A nanobody against a Mesorhizobium TonB family protein

The binder covered a surface made of one face of a helix, a neighbouring strand and nearby loops on a TonB family protein from unclassified Mesorhizobium. Every structure here was modelled, and every verdict on binding was a prediction drawn from those models, with nothing measured.

Target sequence: MKASIASKGKAKAANGEAARSRYSGEIASKLAKANRLVSKSAQAKALNNATVSFVVLANGRVTDLELAKSSGSPELDQFALNLVRQQSPFPPIPPEIGISSWRFRAPIGPY

Starting design, a 118-residue nanobody: EVQLLESGGGEVQPGGSLRLSCAASGFTFNFYAMHWYRQAPGKQREWVSTIDTLGNTKYAESVKGRFTISRDNAKNTLYLQMSSLRAEDTAVYYCARRSPENPARLVWGQGTLVTVKP

Here is the predicted structure of the unmutated complex.
């Protein structure tokens, strides 16, 4: 095996970026689909999206779930926290990303 | 910190084409709908196009069929392919996303100028 170290490093970095995009896209898709379940009442009272912060571990389990920004609607805020909790476990973090955990901040709501 | 950097503007003849790019950083790009706006001299900034997190697109009537919005989530980049350009398309073009502080407001880049020569 005589491929240069620079060539291998460049190929690994590109694979990691693509894997990160695919993984965050899976998270985004799950959250977008689940967001369709927000009640009209909770949406009508919201002044903003709820923003939830959470950590996904390598095995897909969620930790450190918290409300980073209130929507102004207690119902939407609680829905947002429950939505992320109910999605756990997410898909495992692909090894090629090279991290053991990943923090996401995600908007949930009508905006 | 959310940052948006537009590029790709320039001068073009009527009927010509340009591709605008917007490099995004400071947030998880896949989680947000992204928008293009433009502002012609002496006019208010107006909406041009939107692409959501699922890839669905919408366009202002004035640009339908001529402009195509797209995104490359691996590169955190938003694009606007403009073709069949007309004098009325002359404007500073901005990419934008909704502000996390106030959803009625947008976070924008500095803009890129497109000039369609008469």
């Amino acid at each position: 095996m005589k491929a240069s170290i620079a060539s291998k490093g460049k190929a690994k970095a590109a694979n990691g970026e693509a894997a990160r995009s695919r993984y965050s896209g899976e998270i985004a898709s799950k959250l977008a689909k689940a967001n369709r379940l927000v009640s009209k009442s909770a949406q009508a009272k919201a002044l903003n999206n709820a923003t939830v912060s959470f950590v996904v571990l390598a095995n897909g389990r969620v930790t450190d779930l918290e409300l980073a920004k209130s929507s102004g609607s207690p119902e939407l805020d609680q829905f947002a926290l429950n939505l992320v909790r109910q999605q756990s476990p997410f898909p495992p973090i692909p090894p090629e990303i090279g991290i053991s955990s990943w923090r996401f901040r995600a908007p949930i709501g009508p905006y | 910190e959310v940052q948006l950097l537009e590029s790709g503007g320039g001068e073009v003849q009527p009927g010509g084409s340009l591709r605008l790019s917007c490099a995004a950083s400071g947030f998880t790009f896949n989680f947000y709908a992204m928008h293009w706006y433009r502002q012609a001299p002496g006019k208010q900034r107006e909406w041009v196009s939107t692409i959501d997190t699922l890839g669905n697109t919408k366009y202002a009537e004035s640009v339908k069929g001529r402009f195509t919005i797209s995104r490359d989530n691996a590169k955190n980049t938003l694009y606007l392919q403009m073709s069949s350009l007309r004098a009325e398309d002359t404007a500073v073009y901005y990419c934008a996303r909704r502000s996390p502080e106030n959803p009625a407001r947008l976070v924008w880049g500095q803009g890129t100028l497109v000039t369609v020569k008469p």

Numbering ran sequentially along each chain, with no antibody scheme. In the starting CDR1, N30 hydrogen-bonded to the target helix, F31 lay between helix and strand, and Y32 rested on target P107. L54 in CDR2 touched target A32, and the framework backbone at N73 and A74 hydrogen-bonded to target S21. In CDR3, P100 and P103 met the target loop at N48. Each trial was made on the working design, the best so far, and compared with it.

Trial 1. I'd call N30D a predicted loser for binding the target. Binder N30 had hydrogen-bonded to target S24 and the backbone of S21 while lying against S24 and G25. With aspartate, the binder could not be placed reliably. Aspartate has nearly the same shape but cannot donate a hydrogen bond from its charged side chain, which may have been the problem. The edit was dropped.

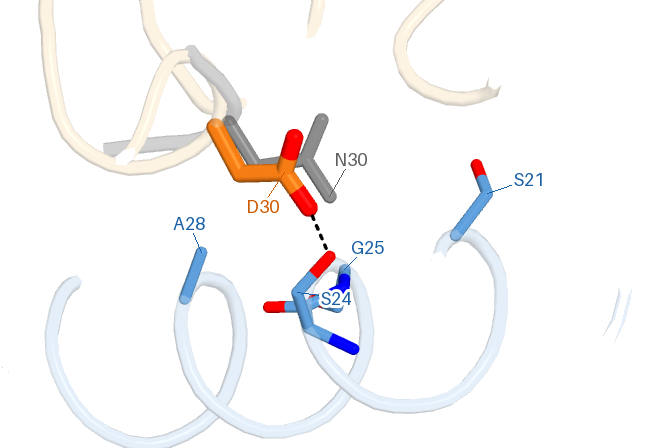
N30D beside target S21, S24, G25 and A28, with the old side chain gray, the new one orange and target residues blue. Dashes in these pictures mark polar contacts in a single prediction; the discussion ignores those that don't recur across predictions.

Trial 2. Introducing R98Y into the binder lowered its predicted affinity for the target. R98, in CDR3, had only grazed target Y111, and the tyrosine variant gave no dependable model of the complex. So faint a contact did not explain the loss, and arginine stayed.

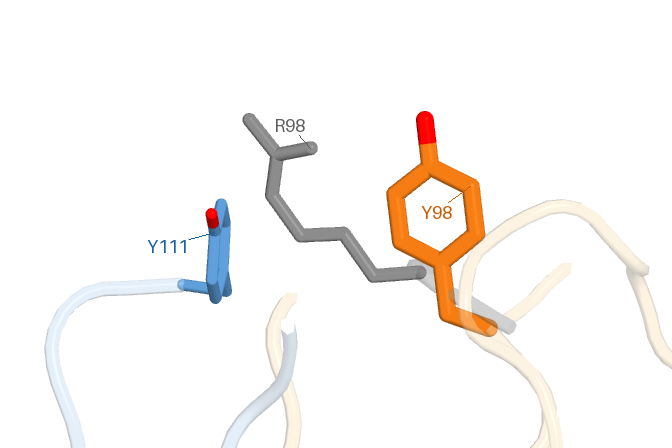
R98Y beside target Y111.

Trial 3. The binding outlook for F31W+P100R was computed as likely negative. F31 had nestled against target I27 and A28 on the helix and F104 through P107 on the strand, while the P100 backbone bonded to target N48. The variant's placement was uncertain. Tryptophan may have been too bulky, or arginine may have been repelled by target R105, but the two effects could not be separated. Neither edit was kept.

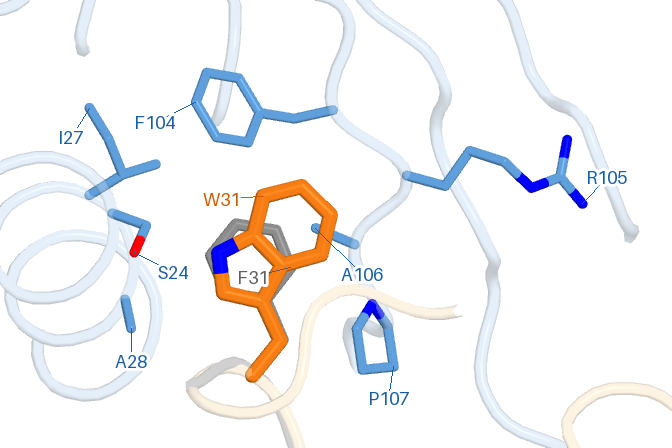
F31W laid onto the earlier design's pose, among target S24, I27, A28 and F104 through P107.

Trial 4. When introduced into this binder, T53L+E101W impaired predicted binding. T53 in CDR2 had brushed target A32, and E101 in CDR3 had made only glancing contact with target N48 and K69. No trustworthy complex emerged with the larger, more hydrophobic pair. The old contacts pointed to neither edit as the cause, and the starting sequence remained the working design.

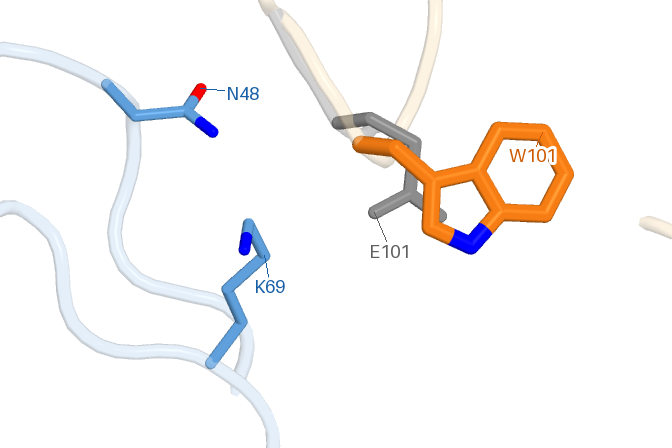
E101W superimposed on the earlier design's pose, near target N48 and K69.

Trial 5. I'd call P100E a predicted winner for binding, by a wide margin. Glutamate kept the backbone hydrogen bond that proline had made to target N48, and its side chain also lay along target R105 and formed a salt bridge with it. Pairing with that positive charge probably drove the gain, which came even though binder F31 lost contact with target P107. P100E entered the working design.

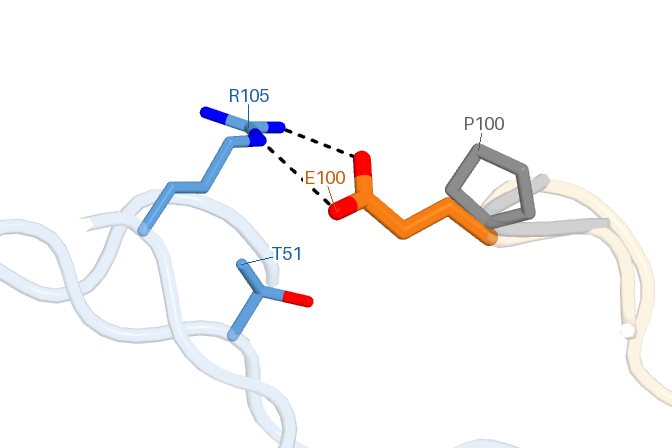
P100E with target T51 and R105.

Trial 6. Introducing N30S+E100P sharply lowered predicted affinity. S30 hydrogen-bonded to target S24 and its backbone, but the shorter side chain lost the bond to target S21 and the packing against the helix. P100 made backbone bonds to target N48 and K69 but gave up the salt bridge, and F31 regained target P107. Undoing the previous gain likely accounted for much of the drop, leaving serine's share unknown. Both edits were discarded.

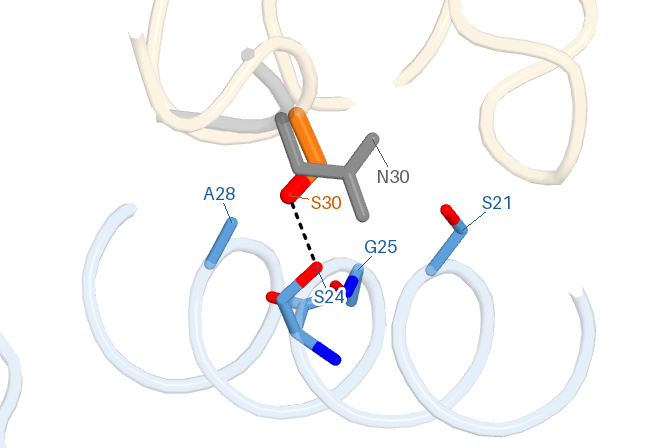
N30S against target S21, S24, G25 and A28.

Trial 7. For F31I, the computed binding outlook was strongly negative. The phenylalanine had spanned target I27, A28, F104, R105 and A106, whereas the isoleucine variant had no reliable docking position. Hydrophobic character alone seemed insufficient, perhaps because a short, branched side chain could not reach across helix and strand as a flat ring did. F31 stayed.

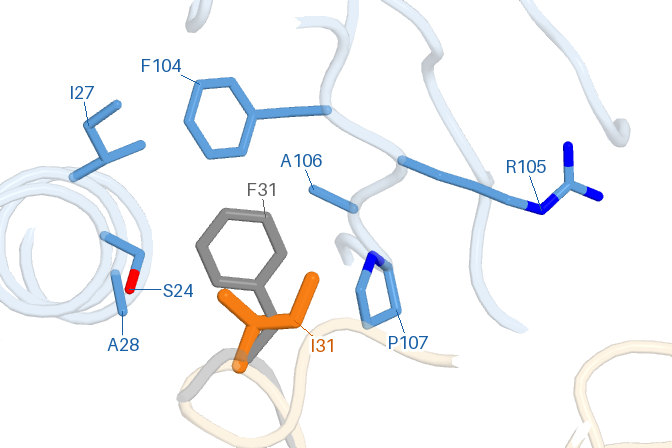
F31I overlaid on the earlier design's pose, with target S24, I27, A28 and F104 through P107.

Trial 8. When introduced together, L54S+E101G greatly improved predicted binding. S54 gave up leucine's contact with target A32 and found no stable replacement. G101 made a backbone hydrogen bond to target N48, which glutamate had only skimmed. Elsewhere, R98 gained a hydrogen bond and packing with target N48, and F31 recovered target P107. E100 lost its backbone bond to target N48, and P103 left target N48 and Y111. Glycine's flexibility may have let CDR3 settle differently, though neither edit was tested alone. Both were carried forward.

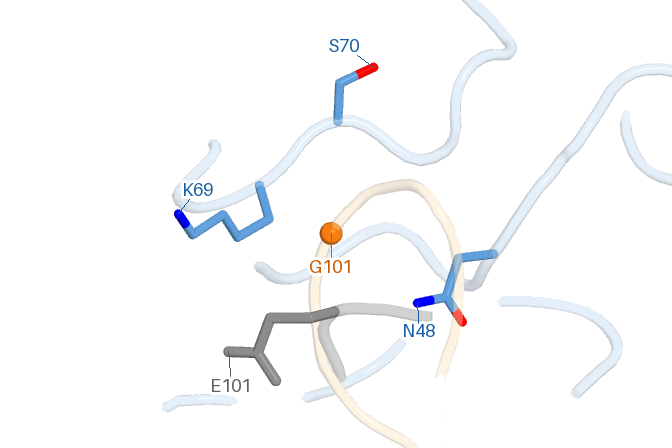
E101G near target N48, K69 and S70.

Trial 9. I'd call E100Q+N102P a heavy loser for predicted binding. Q100 still touched target T51, but a hydrogen bond replaced the salt bridge and packing with target R105. P102 kept asparagine's contact with target L47 and added S71, while losing the bond to the target S70 backbone. Binder A104 gained a backbone bond to target L47, and R98 lost its hydrogen bond to target N48. The missing charge was a plausible cause, although proline could also have constrained the loop. The pair was set aside.

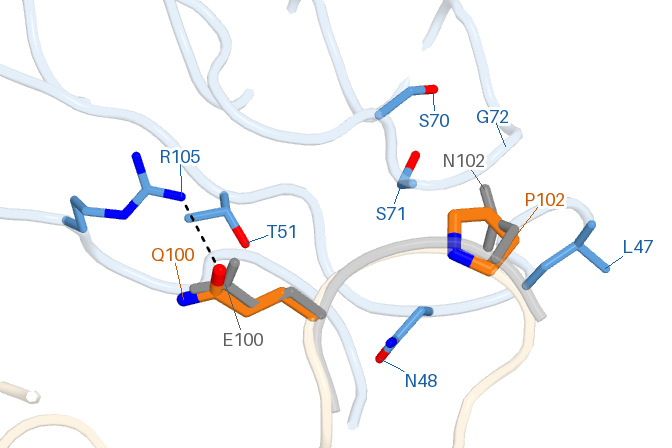
E100Q+N102P with target L47, N48, T51, S70, S71, G72 and R105.

Trial 10. Introducing R98L+E100W cut predicted affinity steeply. R98 had hydrogen-bonded to target N48 and rested against it and Y111, while E100 had engaged target T51 and R105. The variant could not be positioned with confidence. Leucine has no side-chain hydrogen-bonding group and tryptophan has no charge, so either could have undermined this polar part of the interface. The working design was unchanged.

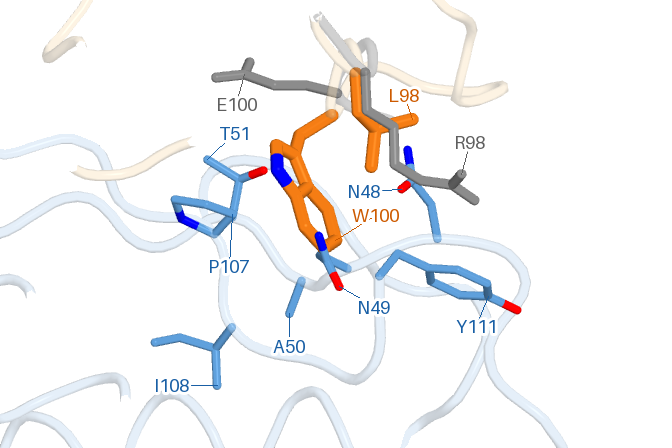
R98L+E100W laid onto the earlier design's pose, near target N48, N49, T51, P107 and Y111.

Trial 11. The modelled binding outlook for Y32N was likely negative. The CDR1 tyrosine had lain against target P107, which asparagine scarcely reached. Aromatic rings pack well on proline, and losing that surface apparently outweighed a new hydrogen bond from binder R98 to the target L47 backbone. Y32 was retained.

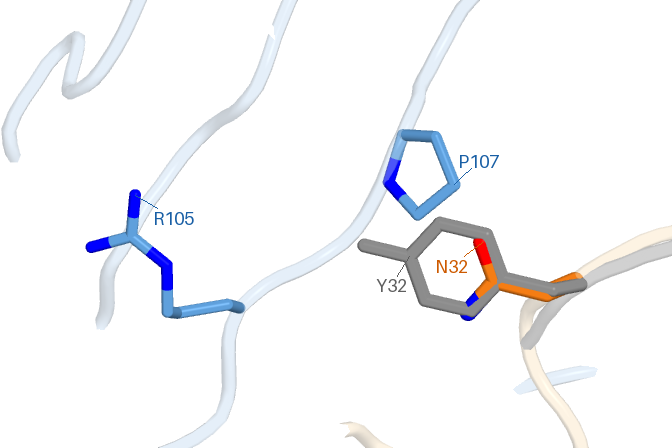
Y32N beside target R105 and P107.

Trial 12. When introduced into this binder, G101I severely impaired predicted binding. Isoleucine lost glycine's backbone bond to target N48 and only grazed target N48 and K69. E100 regained its backbone bond to target N48 and P103 met target L47 and N48, but R98 stopped packing against target N48 and N102 lost target L47 and S70. This partly resembled the arrangement with glutamate at 101, suggesting that a sizeable side chain there blocked the preferred loop shape. Glycine stayed.

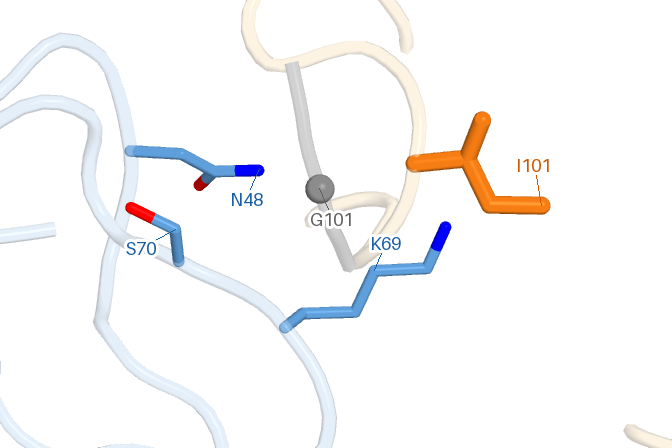
G101I near target N48, K69 and S70.

Trial 13. I'd call N30S+E100P, now tried on the working design carrying S54 and G101, a predicted loser by a large margin. N30 had held target S21, S24 and G25, and E100 had touched target T51 and paired with R105. This time no credible complex was obtained. The rearranged CDR3 evidently could not make up for the pair, and neither edit was kept.

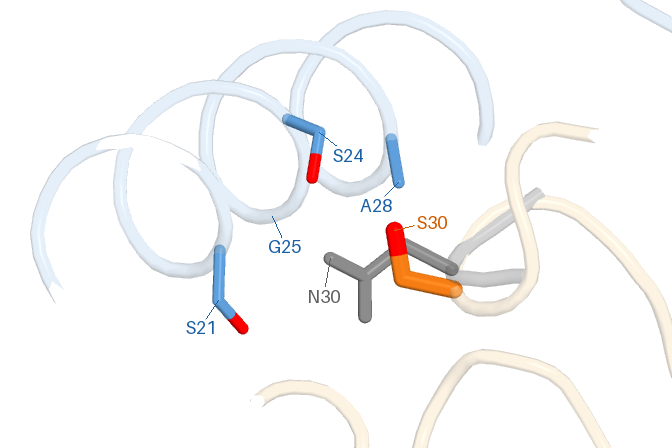
N30S superimposed on the earlier design's pose, against target S21, S24, G25 and A28.

Trial 14. Introducing F31D greatly lowered the binder's expected affinity. The ring had covered target I27, A28 and F104 through P107, and without it the binder's placement became unreliable. Aspartate offers little packing surface, and burying its charge in this largely nonpolar patch would probably be costly. The edit was rejected.

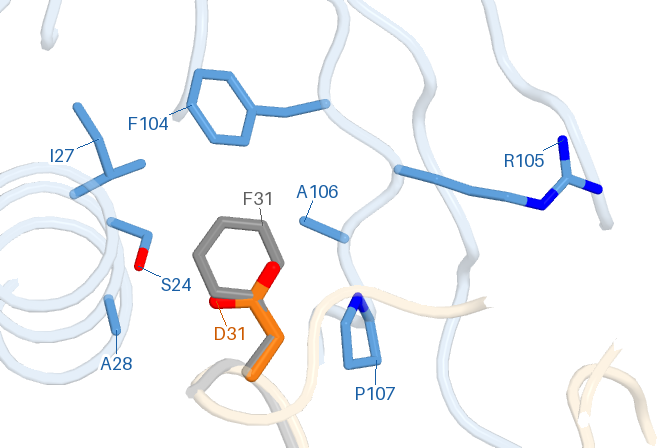
F31D overlaid on the earlier design's pose, among target S24, I27, A28 and F104 through P107.

Trial 15. For N102E, the predicted binding outlook was likely neutral. Glutamate preserved the packing against target L47 but lost asparagine's hydrogen bond to the target S70 backbone. That bond therefore looked dispensable, and its loss alone was unlikely to explain trial 9. With no gain from the edit, the working design kept N102.

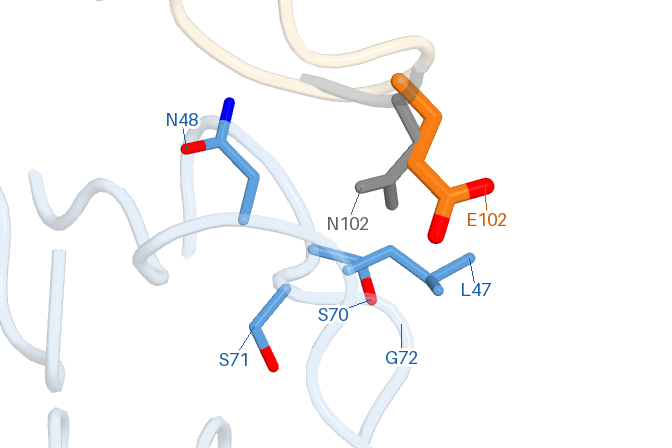
N102E with target L47, N48, S70, S71 and G72.

Trial 16. When introduced together, N30S+F31A badly impaired modelled binding. The edits shortened both the side chain that bonded to target S21 and S24 and the one that bridged helix and strand. No convincing bound arrangement remained. CDR1 had probably lost much of its grip, though the damage could not be divided between the edits. Both were dropped.

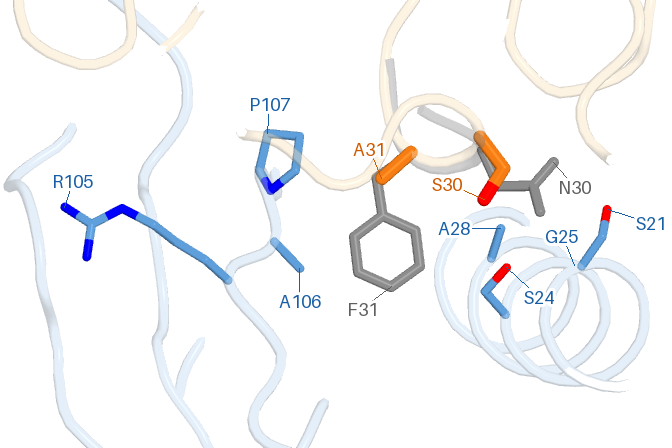
N30S+F31A laid onto the earlier design's pose, with target S21, S24, G25, A28 and R105 through P107.

Trial 17. I'd call S99I a major loser for predicted binding. Isoleucine at this CDR3 position kept serine's backbone hydrogen bond to target N48, and the only contact lost was between binder F31 and target P107. The contacts did not account for so large a drop, although a bulky, branched residue might have strained the loop. S99 stayed.

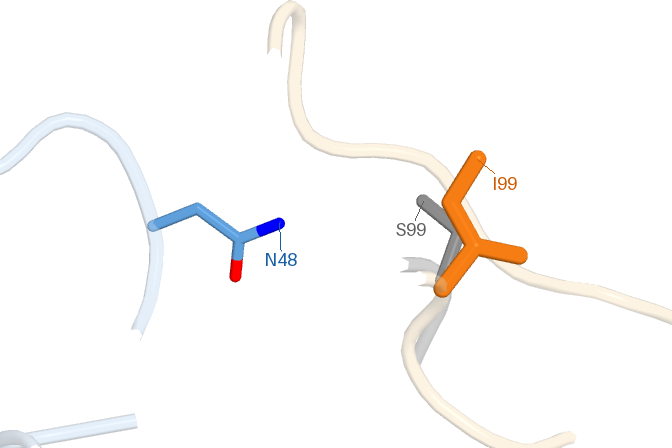
S99I beside target N48.

The best design overall was the working design from trial 8, carrying L54S+P100E+E101G. It was predicted to bind far better than the start, and its interface was modelled with confidence.

Final design: EVQLLESGGGEVQPGGSLRLSCAASGFTFNFYAMHWYRQAPGKQREWVSTIDTSGNTKYAESVKGRFTISRDNAKNTLYLQMSSLRAEDTAVYYCARRSEGNPARLVWGQGTLVTVKP

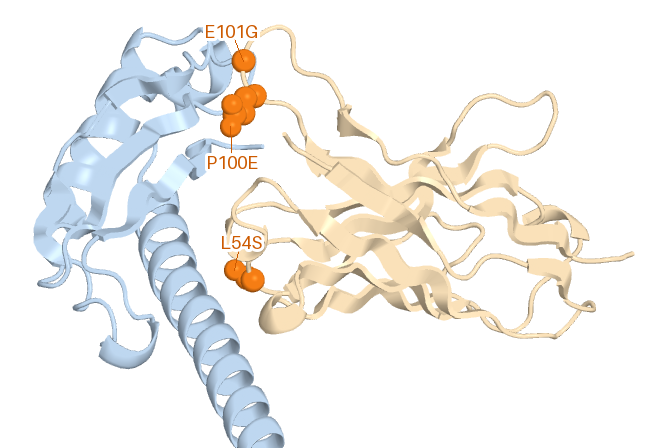
The whole final complex, with the target pale blue, the binder pale orange and the side chains that differ from the start as orange spheres.

On the target's helix and strand, the predictions favored a CDR1 with asparagine at 30 to hydrogen-bond to target S21 and S24, phenylalanine at 31 to bridge the two elements, and tyrosine at 32 to cover target P107. In CDR3 they favored glutamate at 100 to pair with target R105, the only single edit that brought a gain. Around target N48 they favored arginine at 98 and small residues at 99 and 101, serine and glycine, whose backbones supplied hydrogen bonds. Binder position 102 accepted either asparagine or glutamate against target L47, and the best design needed no steady contact from position 54.

The predictions argued against aspartate at 30, isoleucine or aspartate at 31, asparagine at 32, tyrosine at 98 and bulky side chains at 99 or 101. Every variant that gave up the negative charge at 100 also fared far worse, though each carried a second edit. Overall, they favored aromatic packing across the helix and strand, an acidic partner for target R105, and a flexible, polar CDR3 around target N48.